Client: The target is an archosaur pancreatic secretory trypsin inhibitor-like protein: MKATVLFLLLSLALCCYQGNAETGGAAGRGTEATCGNYNLRKGCTKIFDPICGTDNLLYGNECLLCFQNLQRNTNVRIKNRGMC

The starting nanobody, numbered sequentially, is: QVQLVESGGGVVQPGRSLRLSCAASGSLSSSFDIGWYRQAPGKQRELVASIMTKGGTTNYADSVKGRFTISRDNSKNTMYLQMNSLKPEDTAVYYCYAAYPIPTENGPNPFRVYWGQGTQVTVSS

Backbone model:
Amino acid sequence: MKATVLFLLLSLALCCYQGNAETGGAAGRGTEATCGNYNLRKGCTKIFDPICGTDNLLYGNECLLCFQNLQRNTNVRIKNRGMC
Amino acid sequence: QVQLVESGGGVVQPGRSLRLSCAASGSLSSSFDIGWYRQAPGKQRELVASIMTKGGTTNYADSVKGRFTISRDNSKNTMYLQMNSLKPEDTAVYYCYAAYPIPTENGPNPFRVYWGQGTQVTVSS
Repeated sequence: MKATVLFLLLSLALCCYQGNAETGGAAGRGTEATCGNYNLRKGCTKIFDPICGTDNLLYGNECLLCFQNLQRNTNVRIKNRGMC
Repeated sequence: QVQLVESGGGVVQPGRSLRLSCAASGSLSSSFDIGWYRQAPGKQRELVASIMTKGGTTNYADSVKGRFTISRDNSKNTMYLQMNSLKPEDTAVYYCYAAYPIPTENGPNPFRVYWGQGTQVTVSS
């Protein structure tokens, strides 16, 4: 393990963290969905927990937003939780 | 593009009735569901009533069950909310909505949601 590689990885992680973790980052581009929590090959539940995407479309839940991103090769983020 | 226009709001005394109307410029029969939300001062928008377009299944918030009735007239492309036995707690801006599926090849579709501009209902002595 080289110290230079570790330092660069930490710098990239902090940069991404600043863009994703702050609630203020939602003002312009929305919040990244946590898609790693879902097994999209098995499908999503039908539980209604609506998400408004940055494309201004309503998704029935976060898993369905993640599923549609995968299917359509898009990067729709969460504009807000709840109805558009 | 669908436009929704509410009417029928106003100021009434407790115990009275109002009927809200929502006229649509696009076909309501193509929607997935239609209905009404309301927003009281300082609160989040909450569902009041909805109708699923296929099958006509209705849904009501517990606070309005037995007092409010949602209906639609497809020939007039209009939905209605009959509000009986009004209470001060029903004071809010009422918004109609219609949700339309965006077809995709796989899985459940996302929706395009259209909102009216809102009509004020005030229940006060």

Consultant: Structures and outcomes alike are computed, with no lab measurement behind them.

Client: Evaluate the effect of N106F, G107Y and P108Q on affinity.

Consultant: Predicted affinity falls sharply. In the binder's CDR3 loop, Asn106 hydrogen-bonds to target Gln68 and Gln71, while Pro108 rests on target Leu64, its backbone bonding to Gln68. The mutant has no reliable placement, so the starting design remains the running best.

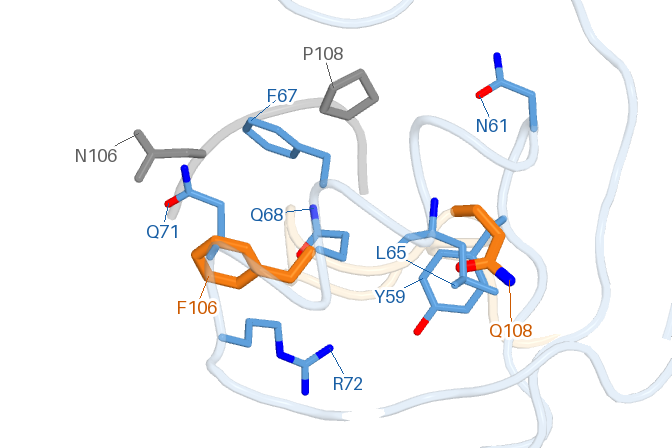
P108Q and N106F on the earlier pose near target Gln68 and Gln71, with old side chains gray, new ones orange and target residues blue. Each close-up shows one of several predicted models, with close polar atoms joined by dashes; the text counts only contacts that most of the models share.

Client: Do T104S, N106Y and P110L improve or worsen binding?

Consultant: They worsen predicted binding greatly, leaving the pose uncertain. Originally, binder Thr104 hydrogen-bonds to target Gln68, and Pro110 lies against target Leu57 and Tyr59, so both flanks of the loop's tip are altered.

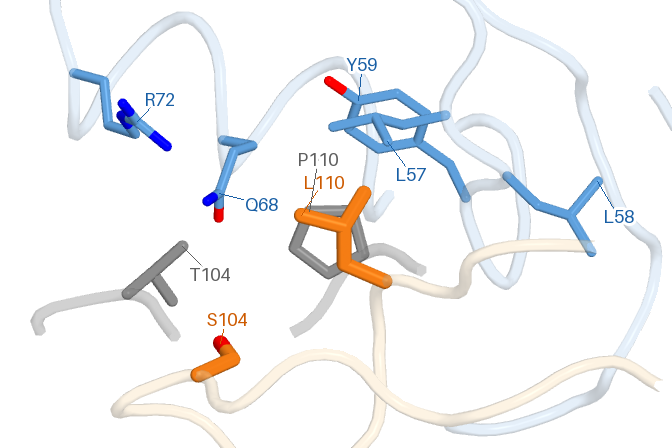
P110L and T104S with target Leu57, Tyr59 and Gln68.

Client: In what direction, if any, would T104R, G107D and P108L move binding?

Consultant: Steeply downward, in the prediction, with no dependable pose. Binder Gly107 only grazes target Phe67 and Gln68, but glycine permits turns that other residues resist, so replacing it may distort the loop.

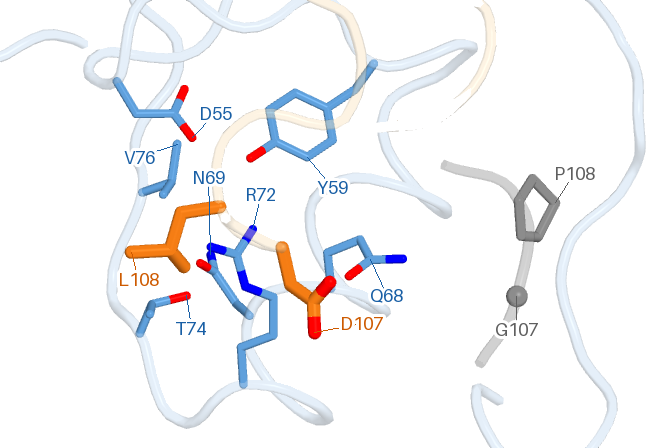
P108L and G107D on the earlier pose near target Tyr59 and Gln68.

Client: Evaluate N106R, G107L and P110K.

Consultant: Computed affinity drops heavily, and no clear placement emerges. Lysine puts a charge where binder Pro110 meets target Leu57 and Tyr59, a plausible mismatch, though the other mutations could matter as much.

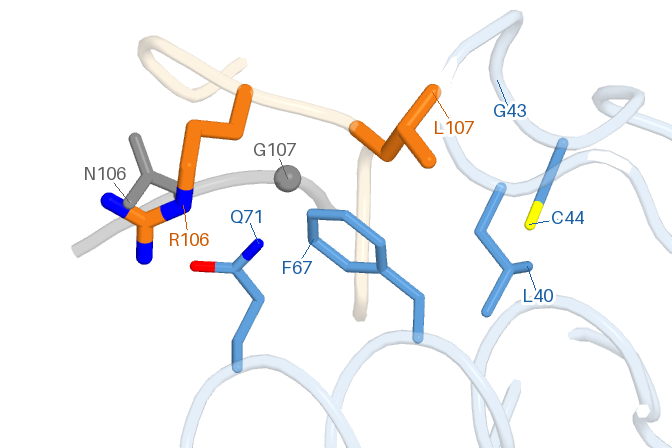
N106R and G107L with target Phe67 and Gln71.

Client: Are G107F, P108T and P110R better or worse for binding?

Consultant: Much worse, as modelled, without a trustworthy pose. The binder loses the prolines that touch target Leu64, Leu57 and Tyr59, along with a glycine, which may change the turn's shape.

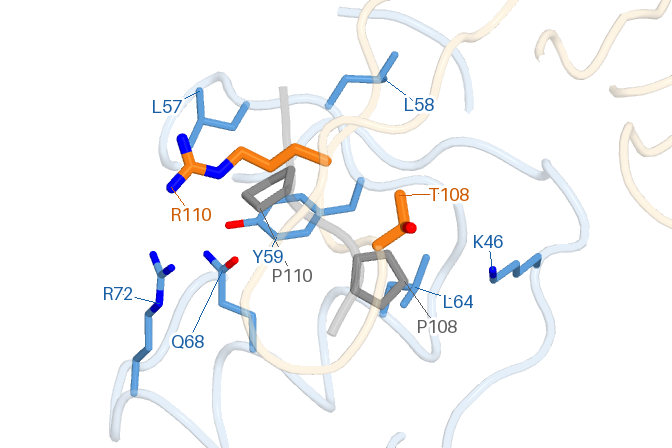
P110R and P108T with target Leu57, Tyr59 and Leu64.

Client: Which way would G107M, P108F and F111L move binding?

Consultant: Far downward, by prediction, and the placement is unresolved. Binder Phe111 pairs backbone to backbone with target Leu58. Leucine could do that too, so I suspect the added bulk at the turn.

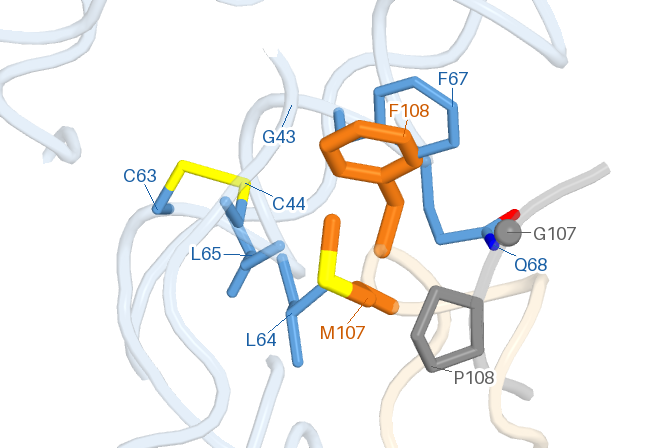
P108F and G107M on the earlier pose near target Leu64 and Phe67.

Client: Assess N106R, G107A and F111Y.

Consultant: Expected affinity decreases greatly, with no convincing pose. Alanine and tyrosine are modest changes, whereas arginine replaces the binder's short amide that bonds to target Gln71 with a long, charged chain. Their effects cannot be separated.

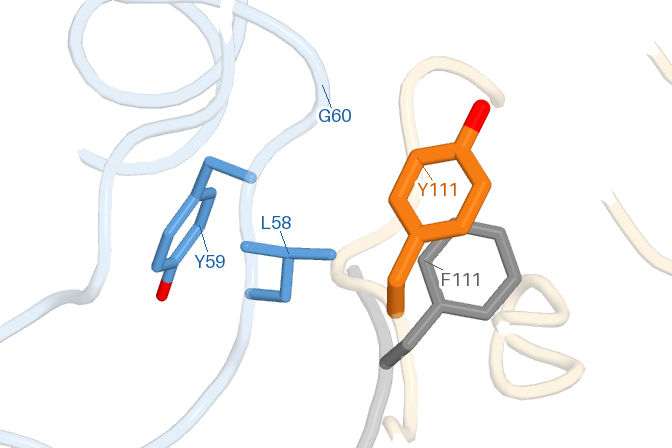
F111Y with target Leu58, Tyr59 and Gly60.

Client: Do N106L, G107N and V113I help or hurt?

Consultant: They hurt predicted binding badly, leaving the arrangement undetermined. Leucine lacks the hydrogen-bonding side chain of binder Asn106, and isoleucine enlarges Val113, which sits against target Leu58 and Met83.

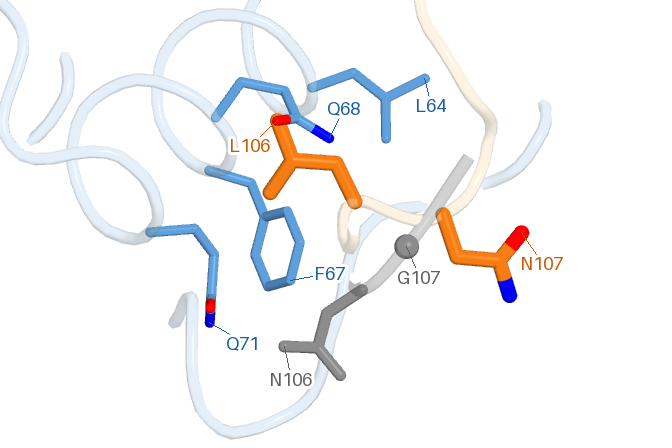
N106L and G107N on the earlier pose near target Phe67, Gln68 and Gln71.

Client: Where would N106M, P108Y and R112I take binding?

Consultant: Far lower, computationally, with no credible pose. Binder Arg112 leans on target Leu57, and Asn106 and Pro108 hold the target's helix. The binder's Gly107 is intact, so keeping it is not sufficient.

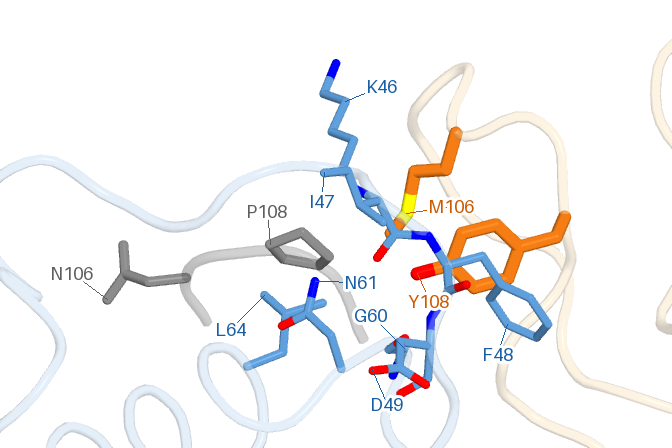
N106M and P108Y on the earlier pose near target Phe48 and Leu64.

Client: Evaluate N106P, P110I and F111Y.

Consultant: Predicted affinity decreases, and the binder shifts. Its Pro106 meets target Phe67 but gives up the hydrogen bonds to Gln68 and Gln71, while its Pro108 loses target Leu64 and Gln68.

Binder Ile110 keeps the proline's contacts and adds target Gln68, and Tyr111 adds packing on target Leu58. Binder Phe32 and Asn109 reach target Phe48 and Leu64, respectively. These gains apparently do not offset the losses.

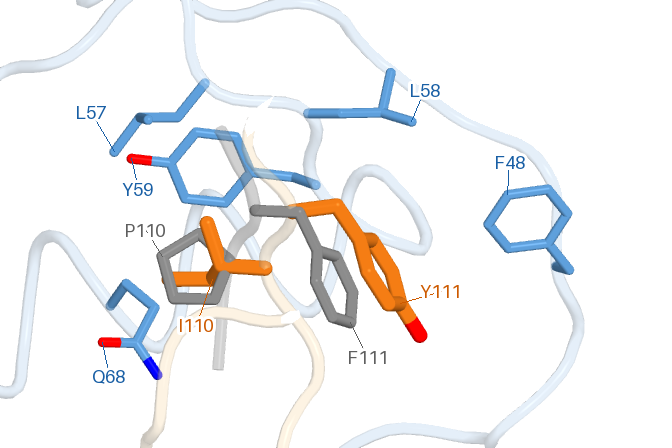
P110I and F111Y with target Leu57, Leu58, Tyr59 and Gln68.

Client: Would T104P, N106P and P108A improve or worsen binding?

Consultant: Worsen it severely, in the prediction, with no firm pose. The binder's Thr104 and Asn106 lose the side chains able to hydrogen-bond with the target's helix, and relocating prolines may bend the loop differently.

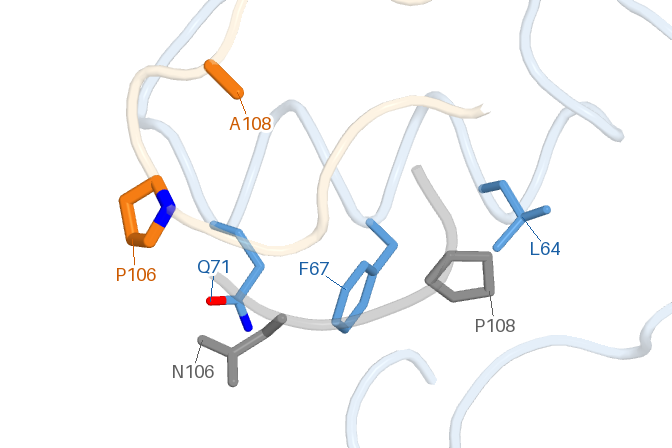
P108A and N106P on the earlier pose near target Leu64, Phe67 and Gln71.

Client: In what direction would P108D, P110Y and R112K move binding?

Consultant: Sharply downward, as computed, and the pose is doubtful. Aspartate brings charge to a binder position facing target Leu64, and tyrosine may crowd target Leu57 and Tyr59. The starting design is still the running best.

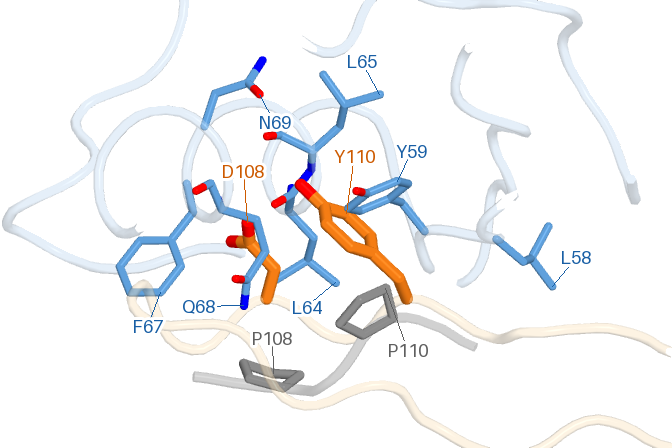
P110Y and P108D on the earlier pose near target Tyr59, Leu64 and Gln68.

Client: Evaluate D33R, A99L and F111Y.

Consultant: Predicted affinity increases, making this the running best. Binder Asp33, in CDR1, and Ala99, in CDR3, had no stable target contact. Now Arg33 lies against target Phe48, and Leu99 reaches target Phe48, Leu58 and Met83. Binder Tyr111 keeps the backbone pairing with target Leu58 and also packs against it, while Val113 gains target Cys84.

Binder Asn106 loses its hydrogen bonds and Arg112 leaves target Leu57, but covering the hydrophobic patch plausibly outweighs that. No single mutation can take the credit, and F111Y also appears in poorer designs.

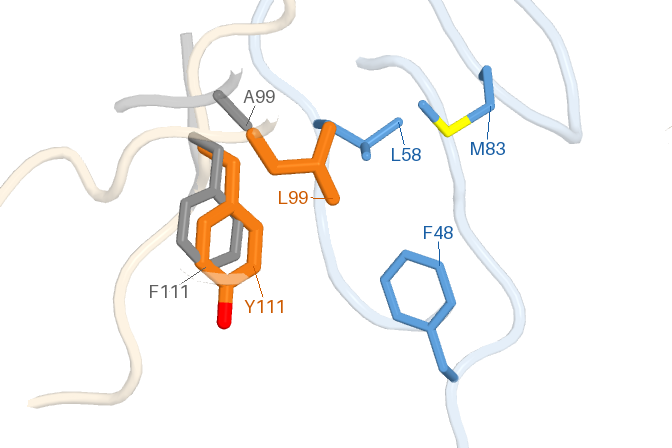
F111Y and A99L with target Phe48, Leu58 and Met83.

Client: On that design, do Y97W, P108Y and N109S improve or worsen binding?

Consultant: They worsen predicted binding, and the contacts don't show why. Binder Trp97 still meets target Met83. Binder Tyr108 keeps the proline's packing on target Leu64 and Phe67 and its backbone bond to Gln68, which Ser109, like the asparagine, only brushes.

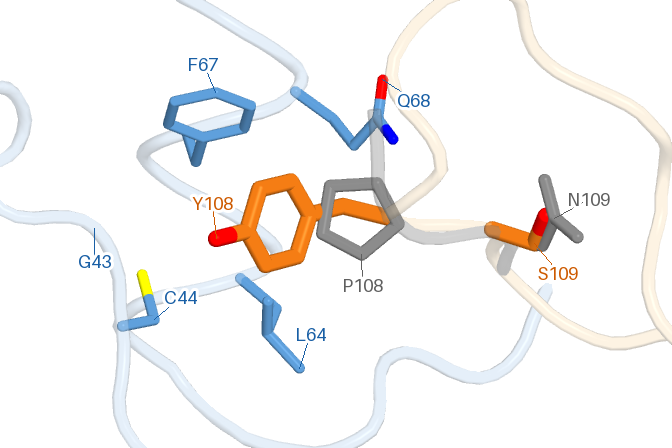
P108Y and N109S with target Leu64, Phe67 and Gln68.

Client: Which way would P108T, N109G and P110V move binding?

Consultant: Upward, by prediction, so these join D33R, A99L and F111Y in the running best. Binder Thr108 gives up the proline's contacts, but Gly109 forms a backbone hydrogen bond with target Gly60. Binder Val110 keeps target Leu57 and Tyr59 and adds Gln68. The binder's Thr104 and Asn106 gain packing on target Gln68 and Phe67, respectively.

The loop may now fit better along the target's strand, though the mutations are not tested separately.

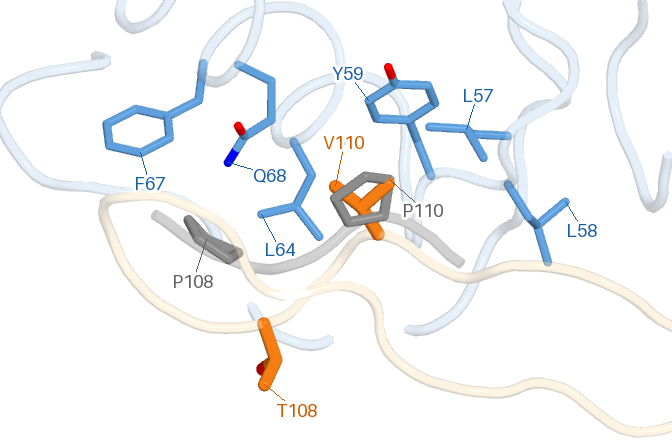
P110V and P108T with target Leu57, Tyr59, Leu64 and Gln68.

Client: Evaluate P103D, E105D and N106A.

Consultant: There is no discernible effect on predicted affinity, so the running best stands. Binder Asn106, which touches target Phe67 and again hydrogen-bonds to Gln71, loses both as alanine. Neither new aspartate holds the target, but the old residues scarcely did. Packing by binder Thr104 and Tyr111 also lapses, suggesting these contacts are dispensable here.

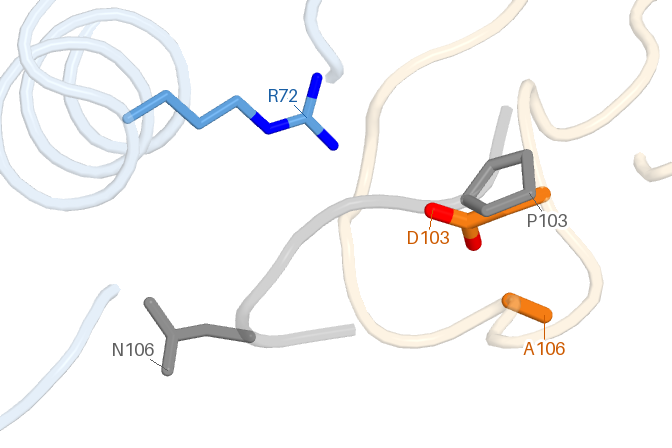
N106A and P103D near target Arg72, with the old binder laid onto the new pose.

Client: Do R33F, T104N and G109W improve or worsen binding?

Consultant: They worsen predicted binding greatly. Binder Phe33 loses the arginine's contact with target Phe48, and Asn104 leaves target Gln68, only skimming Arg72. Binder Trp109 keeps the backbone bond to target Gly60 and adds packing on Lys46 and Leu64, but binder Val110 loses target Gln68. The extra bulk may displace the loop, or the lost contacts may be responsible.

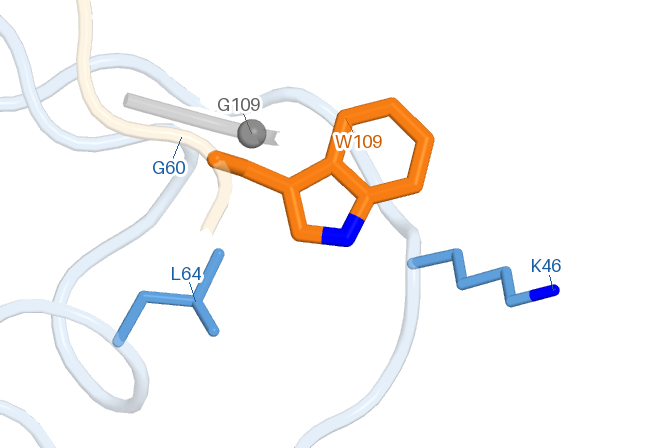
G109W with target Lys46, Gly60 and Leu64, the old binder laid onto the new pose.

Client: Which design is best overall?

Consultant: The one carrying D33R, A99L, P108T, N109G, P110V and F111Y, with a confidently modelled interface and better predicted binding than the start: QVQLVESGGGVVQPGRSLRLSCAASGSLSSSFRIGWYRQAPGKQRELVASIMTKGGTTNYADSVKGRFTISRDNSKNTMYLQMNSLKPEDTAVYYCYALYPIPTENGTGVYRVYWGQGTQVTVSS

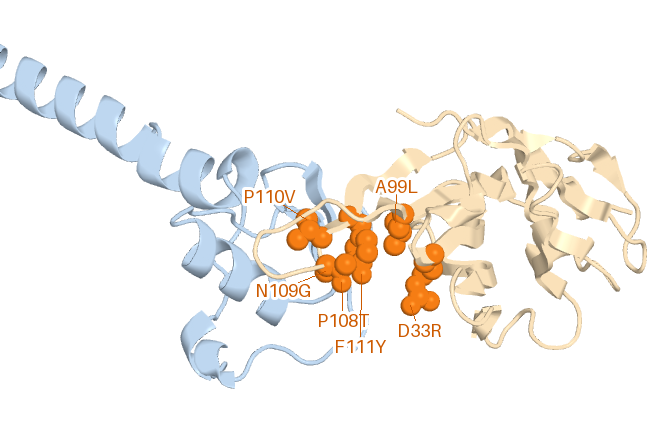
The final complex, target pale blue and binder pale orange, with mutated side chains as orange spheres.

Client: What does this target want from a binder?

Consultant: The predictions favor covering the target's hydrophobic Phe48, Leu58 and Met83. On the binder, that means aliphatic Leu99 and Val113, aromatic Phe32, Tyr97 and framework Tyr37 and Trp115, and the long side chain of Arg33.

They also favor backbone pairing, from binder Gly109 and Tyr111 to target Gly60 and Leu58, with branched hydrophobic Ile102 and Val110 against target Leu57. Binder Asn106's hold on the target's helix appears optional in this setting.

They disfavor the combinations that replace binder Gly107, put large aromatics at binder positions 108 to 110, or put charge at 110. Because every design changes several residues, those cautions remain inferences.